Side-chain changes in a nanobody designed against an acyltransferase

Target, an Actinomycetes 1-acyl-sn-glycerol-3-phosphate acyltransferase or a domain of it: MPKLEKRRGPGHGEPMGPGWRFVWLVLYYPVSALFRLRYRHIDRLPKQGPVIVVVNHVSHVDPFLVSKFVLDAGRVPRFLAKESIFAVPAVGWGMRIMGHIPVRRGTTDARQSLAAATRALNEGKVIVLHPEGTVTRDPDGWPMAGKAGAARLAMLAPDVPVVPVAQWGVQEQVDLYHKKIKLFPRPKHVLSVGEPIDLGDFRGEEPTPRVLREITDVIMRRLRVDVAELRDRPAPDGELFHWTRAGESRGDVA

Starting nanobody: EVQLVESGGGLVQAGGSLRLFCAASGFTFSDYNFSWLRQAPGKRREWVAYINSKGWLFYADSVKDRFTISRDNAKNTVSLQMNSLKPEDTAIYFCARSKISVDLSLDYAKIYWGQGTQVTVSS

This is the structural model for those sequences.
Amino acid sequence: MPKLEKRRGPGHGEPMGPGWRFVWLVLYYPVSALFRLRYRHIDRLPKQGPVIVVVNHVSHVDPFLVSKFVLDAGRVPRFLAKESIFAVPAVGWGMRIMGHIPVRRGTTDARQSLAAATRALNEGKVIVLHPEGTVTRDPDGWPMAGKAGAARLAMLAPDVPVVPVAQWGVQEQVDLYHKKIKLFPRPKHVLSVGEPIDLGDFRGEEPTPRVLREITDVIMRRLRVDVAELRDRPAPDGELFHWTRAGESRGDVA
Amino acid sequence: EVQLVESGGGLVQAGGSLRLFCAASGFTFSDYNFSWLRQAPGKRREWVAYINSKGWLFYADSVKDRFTISRDNAKNTVSLQMNSLKPEDTAIYFCARSKISVDLSLDYAKIYWGQGTQVTVSS
């Protein structure tokens, strides 16, 4: 995968309207005050051009931490979020200002989210995905088997770097699965950017369920290795932990 | 029919220069992104340089500051200027075409490859 060479672009990367100043006040500075974030290799995140960022999911609050991280790298994150959240006053306004992409569930959500994501990538934007689909259910917090959405996007945008970001820490103090919210001392959290993932072995393949699963597993195993480095302990050697909601098959969700 | 034809390869001494060309036909050149890749004997194909349709340039760390990719939309060609060549740059160099498929059709996302041109750098 290419390492981006610096190219002169507009000011702070993407232009920001007046509502972004309010989002900085409400999101960026409170996150900075409440959490101790450490970054490793932040310079590996491309400074311009489209990027697919794949990140493991350890806590329900980590999207806010990932958002601050991407902003500190000089980029603006675009998460895919359920359309119903955009209907909530104030919250929906903030989501639209930040440029998050609404997606509908239940009928055509996989196609609609892919179309919105490829359009954002074609505009040179950063798409952020948690391939696991939910906060990890692995009992020891390791990255678990992912959904096919990141793989589908990578096949539709084969010249866009897929950049892994491993994260760890905040779930030790903020873990909604176990109803734990401890804000003192300030929770520590580390994010580490890996080298772009080489998906060349899959270029030219048909997007069969097998190919999508293989790409997804390459992504998640890479995240597992990178998380092991953050944890300073060996990762499990075996298969990724598998978790499925009732009525879902492993390959059905984008 | 989509065609990518590489040329300009050859034998050169370390420290020398070569310029590779990729002639493209069978599609609207200005709509697509292009890459140079290389494959050394016994190694996996690796990416070298990239230029998108909007002029964004990206280089692998191993060739940064030595190689320059460019495109000529009038002549439907992509070039790779290679300076300060090293023996480890010895490889078959491939031109590749790609595009982000906003209509979700994989036909537009399909990567087309040329046949490659040999570059050999002697010590």

The site on the target combined loops around P46–P50, A157–P161 and E195–P207 with helical residues, including R111–E123, M155 and L156. All structures and effects here were computational, with each outcome decided by prediction rather than experiment. Both chains are numbered sequentially, without antibody numbering, and mutations always refer to the binder. The baseline is the best design so far, initially the starting nanobody, which had no reliable pose on the target.

Trial 1, S101T/A109W in CDR3, was predicted to destabilize the complex. It added a branching methyl group and a large indole ring, but neither design could be placed reliably, so contacts could not explain the result.

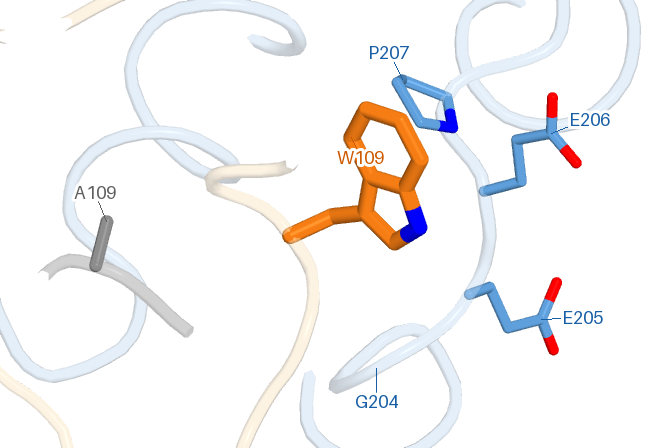
A109W near target G204–P207, with the old binder laid onto the new pose, the old side chain gray, the new one orange and target residues blue. Dashes in these pictures mark polar contacts in a single prediction; the text goes by what most predictions agree on, which may be fewer bonds.

In trial 2, N33S/G55D/Y59T/L106N was also predicted to be destabilizing. Spread over all three CDRs, the mutations added a negative charge and traded two large side chains for smaller polar ones. The pose remained uncertain.

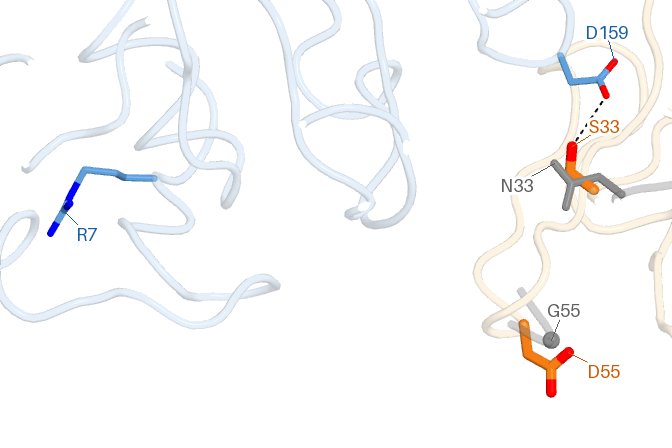
N33S and G55D with target R7 and D159.

Trial 3 introduced N33S/Y50L/W56Y/I100W and lowered predicted stability. Aromatic bulk fell in CDR2 and rose in CDR3, again without an interface clear enough to interpret.

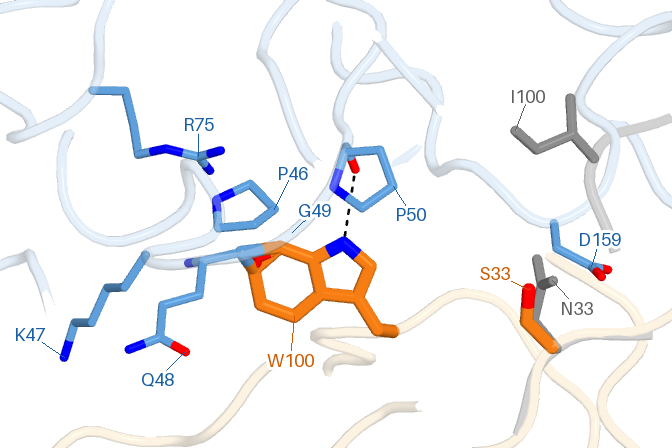
I100W and N33S with target P46–P50, R75 and D159, the old binder laid onto the new pose.

W56S/F58L, in trial 4, was predicted to destabilize the complex. CDR2 lost two aromatic rings and so perhaps some packing surface, although no dependable pose supported that inference.

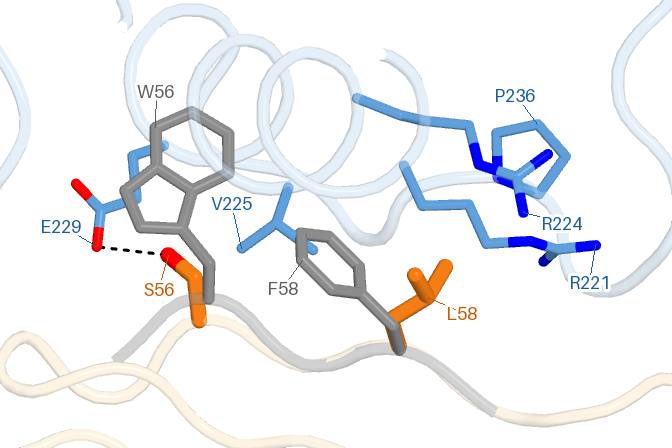
W56S and F58L near target R221, R224, V225 and E229, the old binder laid onto the new pose.

For trial 5, W56T/F58V/Y59Q/I100D, the prediction was again destabilization. Three CDR2 aromatics disappeared and a hydrophobic CDR3 residue became acidic. The placement was still unresolved, and the starting nanobody remained the baseline.

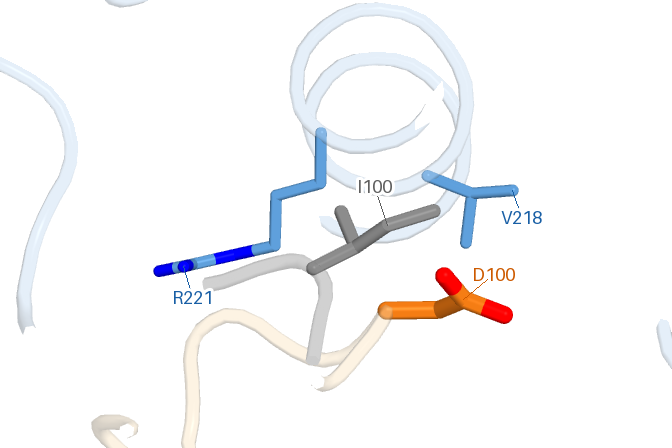
I100D near target V218 and R221, the old binder laid onto the new pose.

Trial 6, N52F/I111V, was predicted to stabilize the complex greatly. A well-defined pose appeared, with binder F52 in CDR2 resting against target P50, D159 and V160, while binder V111 in CDR3 had no consistent partner. A phenyl ring plausibly suited the nonpolar proline and valine better than an amide did, although neither mutation was tested alone. Both entered the baseline.

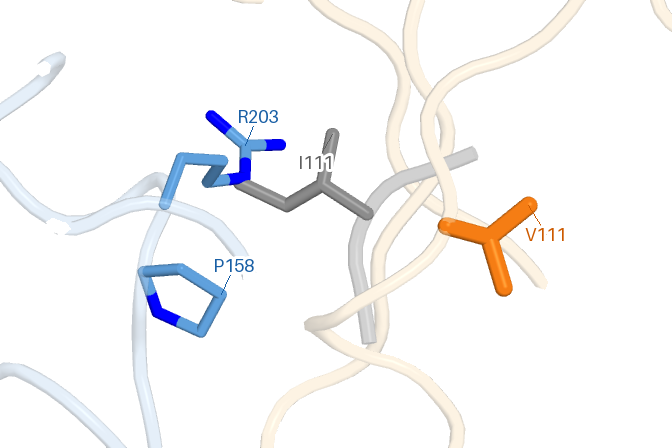
I111V with target P158 and R203.

In trial 7, N33E/I100F/S101R/Y112R was predicted to destabilize the complex strongly. In the baseline, binder N33 lay against target D159, and binder I100 against target T118, L121, N122, A157 and V160. The backbone of binder S101 hydrogen-bonded to target T118 and L156, while binder Y112 made no lasting contact. The variant had no reliable pose. Placing a glutamate beside target D159 may have caused repulsion, but any of the four mutations could have contributed.

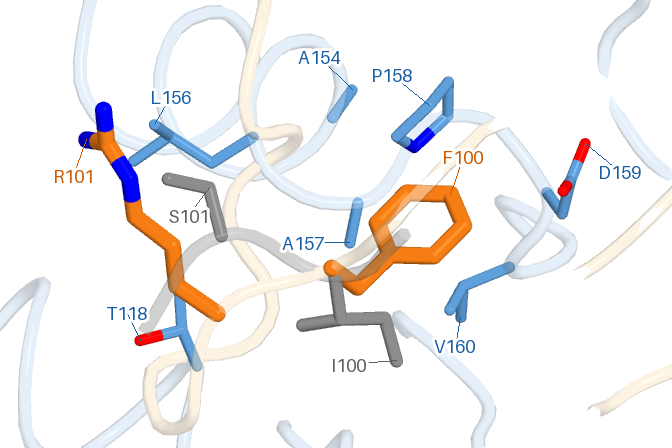
I100F and S101R laid onto the earlier pose, near target T118 and L156–V160.

Trial 8 combined Y50L/K99G/S101D/A109G and brought a large predicted destabilization. Binder position 50 still met target D159, and position 99 remained peripheral. Binder D101 kept the backbone bond to target L156 but lost the one to T118, and binder G109 gave up alanine's packing against target P158. Hydrogen bonds from binder S35 to target R203 and from binder W47 to target D198 also disappeared. The two glycines may have made CDR3 too flexible.

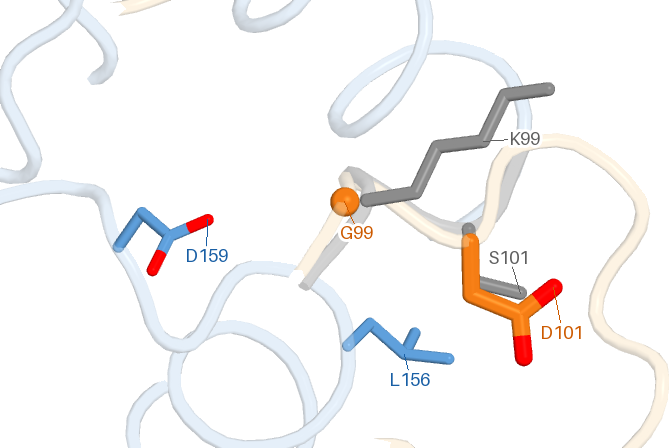
S101D and K99G beside target L156 and D159.

With F52Y/L106G in trial 9, predicted stability fell sharply. Binder Y52 retained target P50 but lost D159 and V160, suggesting that the added hydroxyl fitted poorly there. In CDR3, glycine removed the leucine side chain that had covered target M155 and P207. Binder F58 also came away from target G49 and P50.

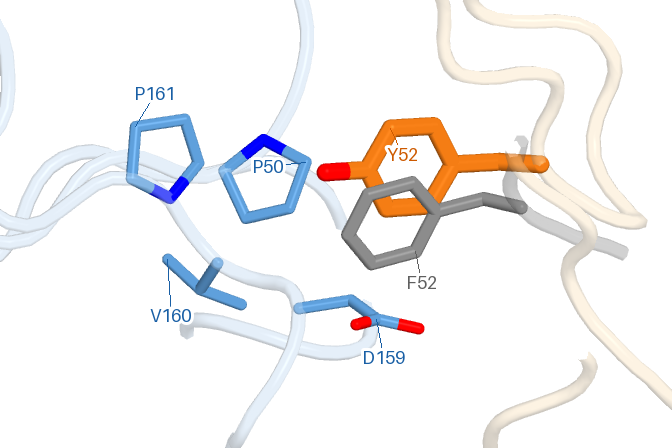
F52Y among target P50, D159, V160 and P161.

Trial 10, F52Y/S98K/S101T/A109Y, was predicted to destabilize the complex severely. Binder S98 had hydrogen-bonded to target D159, and binder A109 had fitted against target P158. Lysine might seem a good partner for aspartate, but enlarging these small CDR3 residues could have crowded the loop. With the pose now uncertain, that effect could not be separated from those at binder positions 52 and 101.

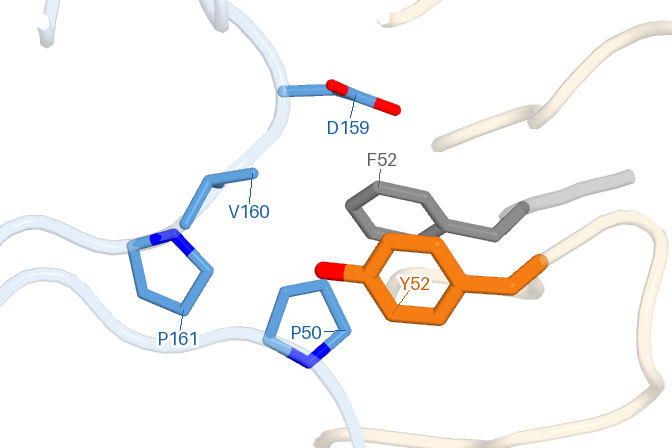
F52Y with target P50 and D159–P161.

F34Y/S35D/L104I/S105P made the complex far less stable in the prediction for trial 11. Binder S35 had hydrogen-bonded to target R203, and binder L104 had nestled among target R111, L114, A115 and L156. Binder F34 and S105 had only grazed the target. Isoleucine's branching and proline's restricted backbone might have reshaped CDR3, but no trustworthy pose remained to show it.

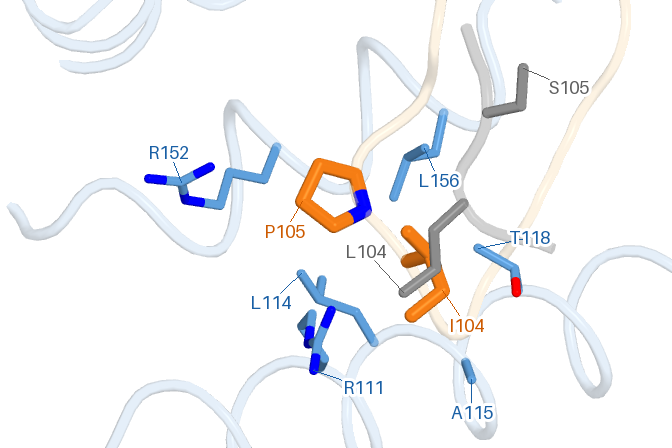
L104I and S105P laid onto the earlier pose, near target R111, L114, A115 and L156.

Trial 12, N33S/W56Y, was predicted to destabilize the complex. Shortening binder residue 33 in CDR1 removed its contact with target D159. In CDR2, tryptophan had spanned target Q48, G49, P50, E123 and G124, whereas tyrosine reached only Q48 and G49, perhaps because its ring was smaller. Binder S35 switched its hydrogen bond from target R203 to D159, and binder S98 gained contacts with target P158, but binder W47 lost its bond to target D198.

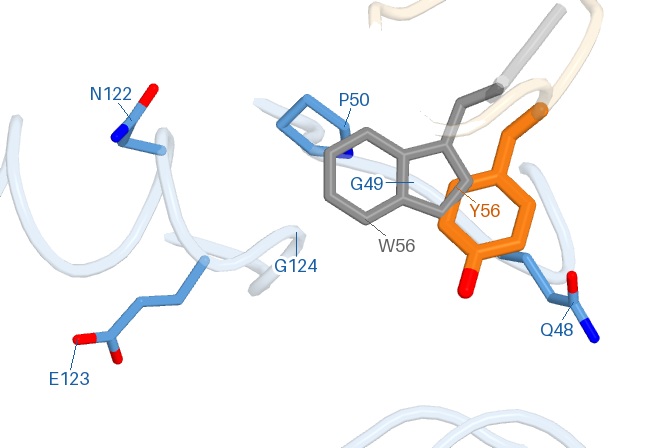
W56Y with target Q48–P50 and N122–G124.

In trial 13, W56Y/L106G likewise reduced predicted stability. This time tyrosine kept all of tryptophan's partners except target E123, while binder G106 again lost target M155 and P207. Trial 9 shared L106G and fared worse, suggesting that tyrosine was less well tolerated at binder position 52 than at 56.

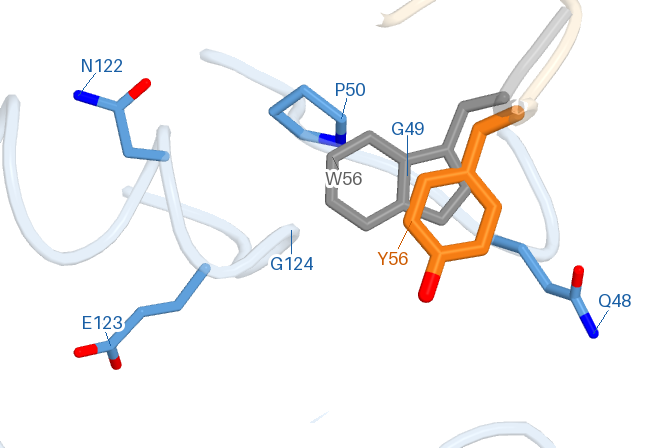
W56Y near target Q48, G49, P50, E123 and G124.

Trial 14 paired K54N/V102D and was predicted to be strongly destabilizing. Binder K54 in CDR2 had hydrogen-bonded to the backbone of target N122, a contact the shorter asparagine did not keep. Binder V102 in CDR3 had leaned on target R119 and N122, but aspartate only brushed N122 and formed no salt bridge with the arginine. Reach and packing may have mattered more here than opposite charge.

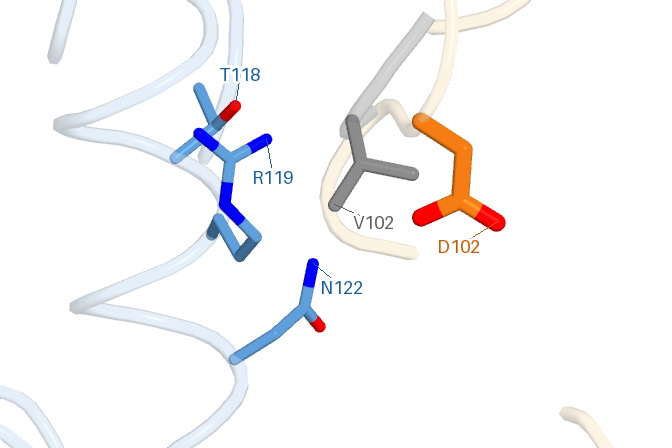
V102D beside target T118, R119 and N122.

For S35W/F58M/I100W/S101W in trial 15, a large destabilization was predicted. Three tryptophans entered contact positions, two in place of small serines, and methionine replaced the binder F58 ring that had covered target P46, G49, P50 and P161. Crowding was a plausible cause, though the variant could not be placed reliably. The trial 6 design remained the baseline.

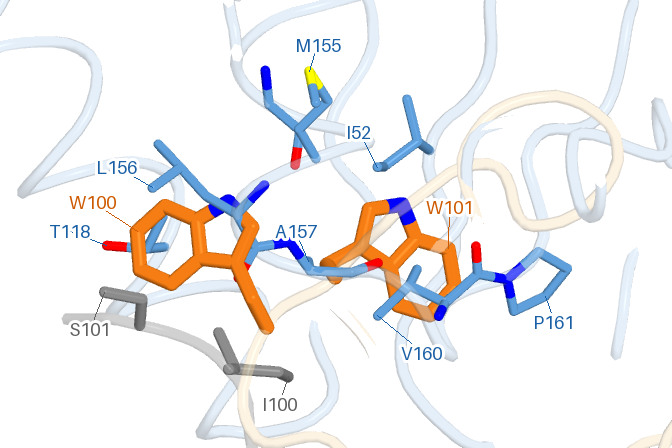
I100W and S101W laid onto the earlier pose, near target T118, M155–A157 and V160.

Trial 16, K99N/L104P, was predicted to stabilize the complex. Local contacts did not explain this: binder N99 remained peripheral, and proline exchanged leucine's close packing for glancing contacts with target R111 and Q112. Elsewhere, binder framework residue L37 gained packing against target R203, and binder R45 bonded to that residue's backbone. Binder D107 replaced L106 against target P207. The benefit may have come from this resettling, and both mutations were carried forward.

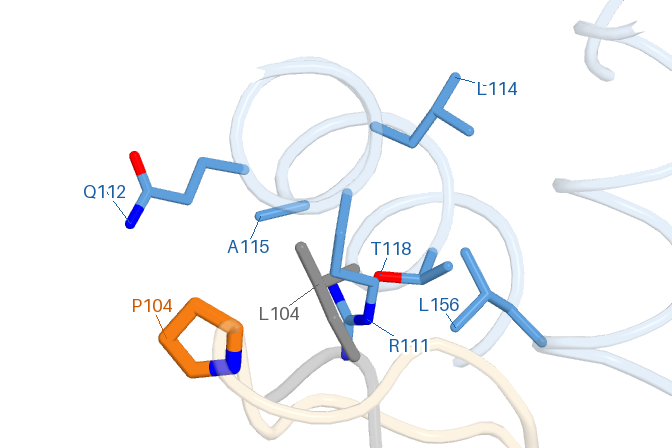
L104P near target R111, Q112, L114, A115 and L156.

In trial 17, I100W/S101D/P104L/D107G was predicted to stabilize the complex further. Binder W100 kept isoleucine's contacts with target L121, N122, A157 and V160, lost T118, and added a hydrogen bond to D159, which an indole can donate and isoleucine's side chain cannot. Binder D101 retained the backbone bond to target L156 but not to T118. The restored binder L104 regained target R111, L114, A115 and L156, while binder G107 only skimmed target P207. No single mutation could be credited. I100W and S101D had both appeared in losing combinations, so a poor result for a group did not condemn each member.

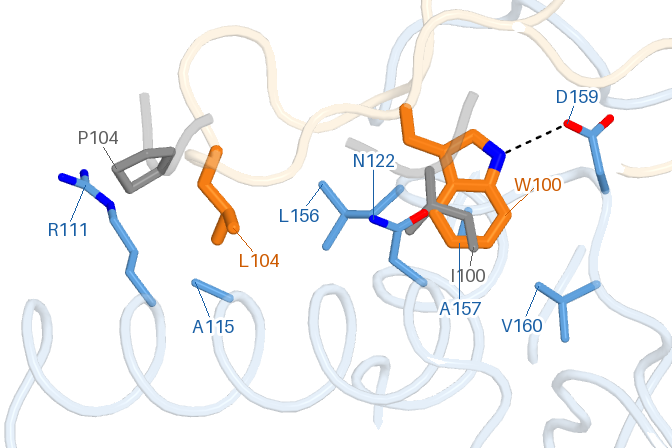
I100W and P104L with target R111, A115, N122, L156, D159 and V160.

The trial 17 design was the best overall. It carried N52F/K99N/I100W/S101D/D107G/I111V and had a confidently modelled interface, predicted to be far more stable than that of the start.

Final nanobody: EVQLVESGGGLVQAGGSLRLFCAASGFTFSDYNFSWLRQAPGKRREWVAYIFSKGWLFYADSVKDRFTISRDNAKNTVSLQMNSLKPEDTAIYFCARSNWDVDLSLGYAKVYWGQGTQVTVSS

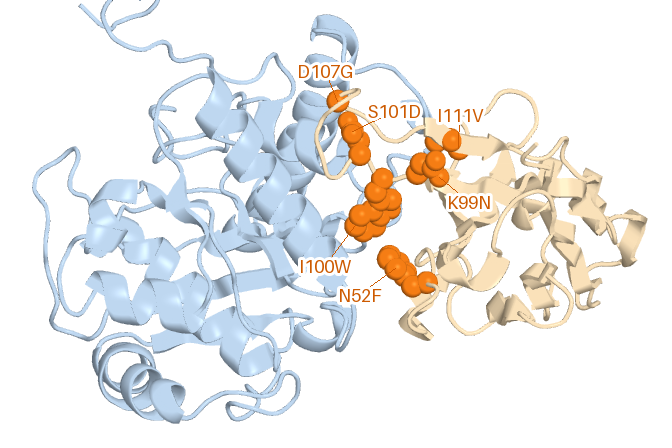
The whole final complex, with the target pale blue, the binder pale orange and side chains that differ from the start as orange spheres.

For this target, the predictions favored an aromatic CDR2 face, with binder F52, W56 and F58 around target P50, and the long binder K54 reaching target N122. In CDR3 they favored a large hydrophobic residue at 100, valine at 102, and a backbone at 101 able to bond to target L156, as both serine and aspartate did. Leucine at binder position 104 packed most fully against the target helix, although proline was tolerated. Small binder residues S35, S98 and A109, together with Y50, supplied hydrogen bonds around target M155–D159 and R203. Binder Y108 covered target M155 and G204–P207, and the framework extended the interface through L37, W47, W113 and a salt bridge from binder R44 to target D201.

The predictions disfavored combinations that put tyrosine at binder position 52, smaller residues at 54, 56 or 58, aspartate at 102, glycine at 106, or bulky side chains at 35, 98, 101 or 109. Because every trial changed several residues, each of these preferences remained an inference.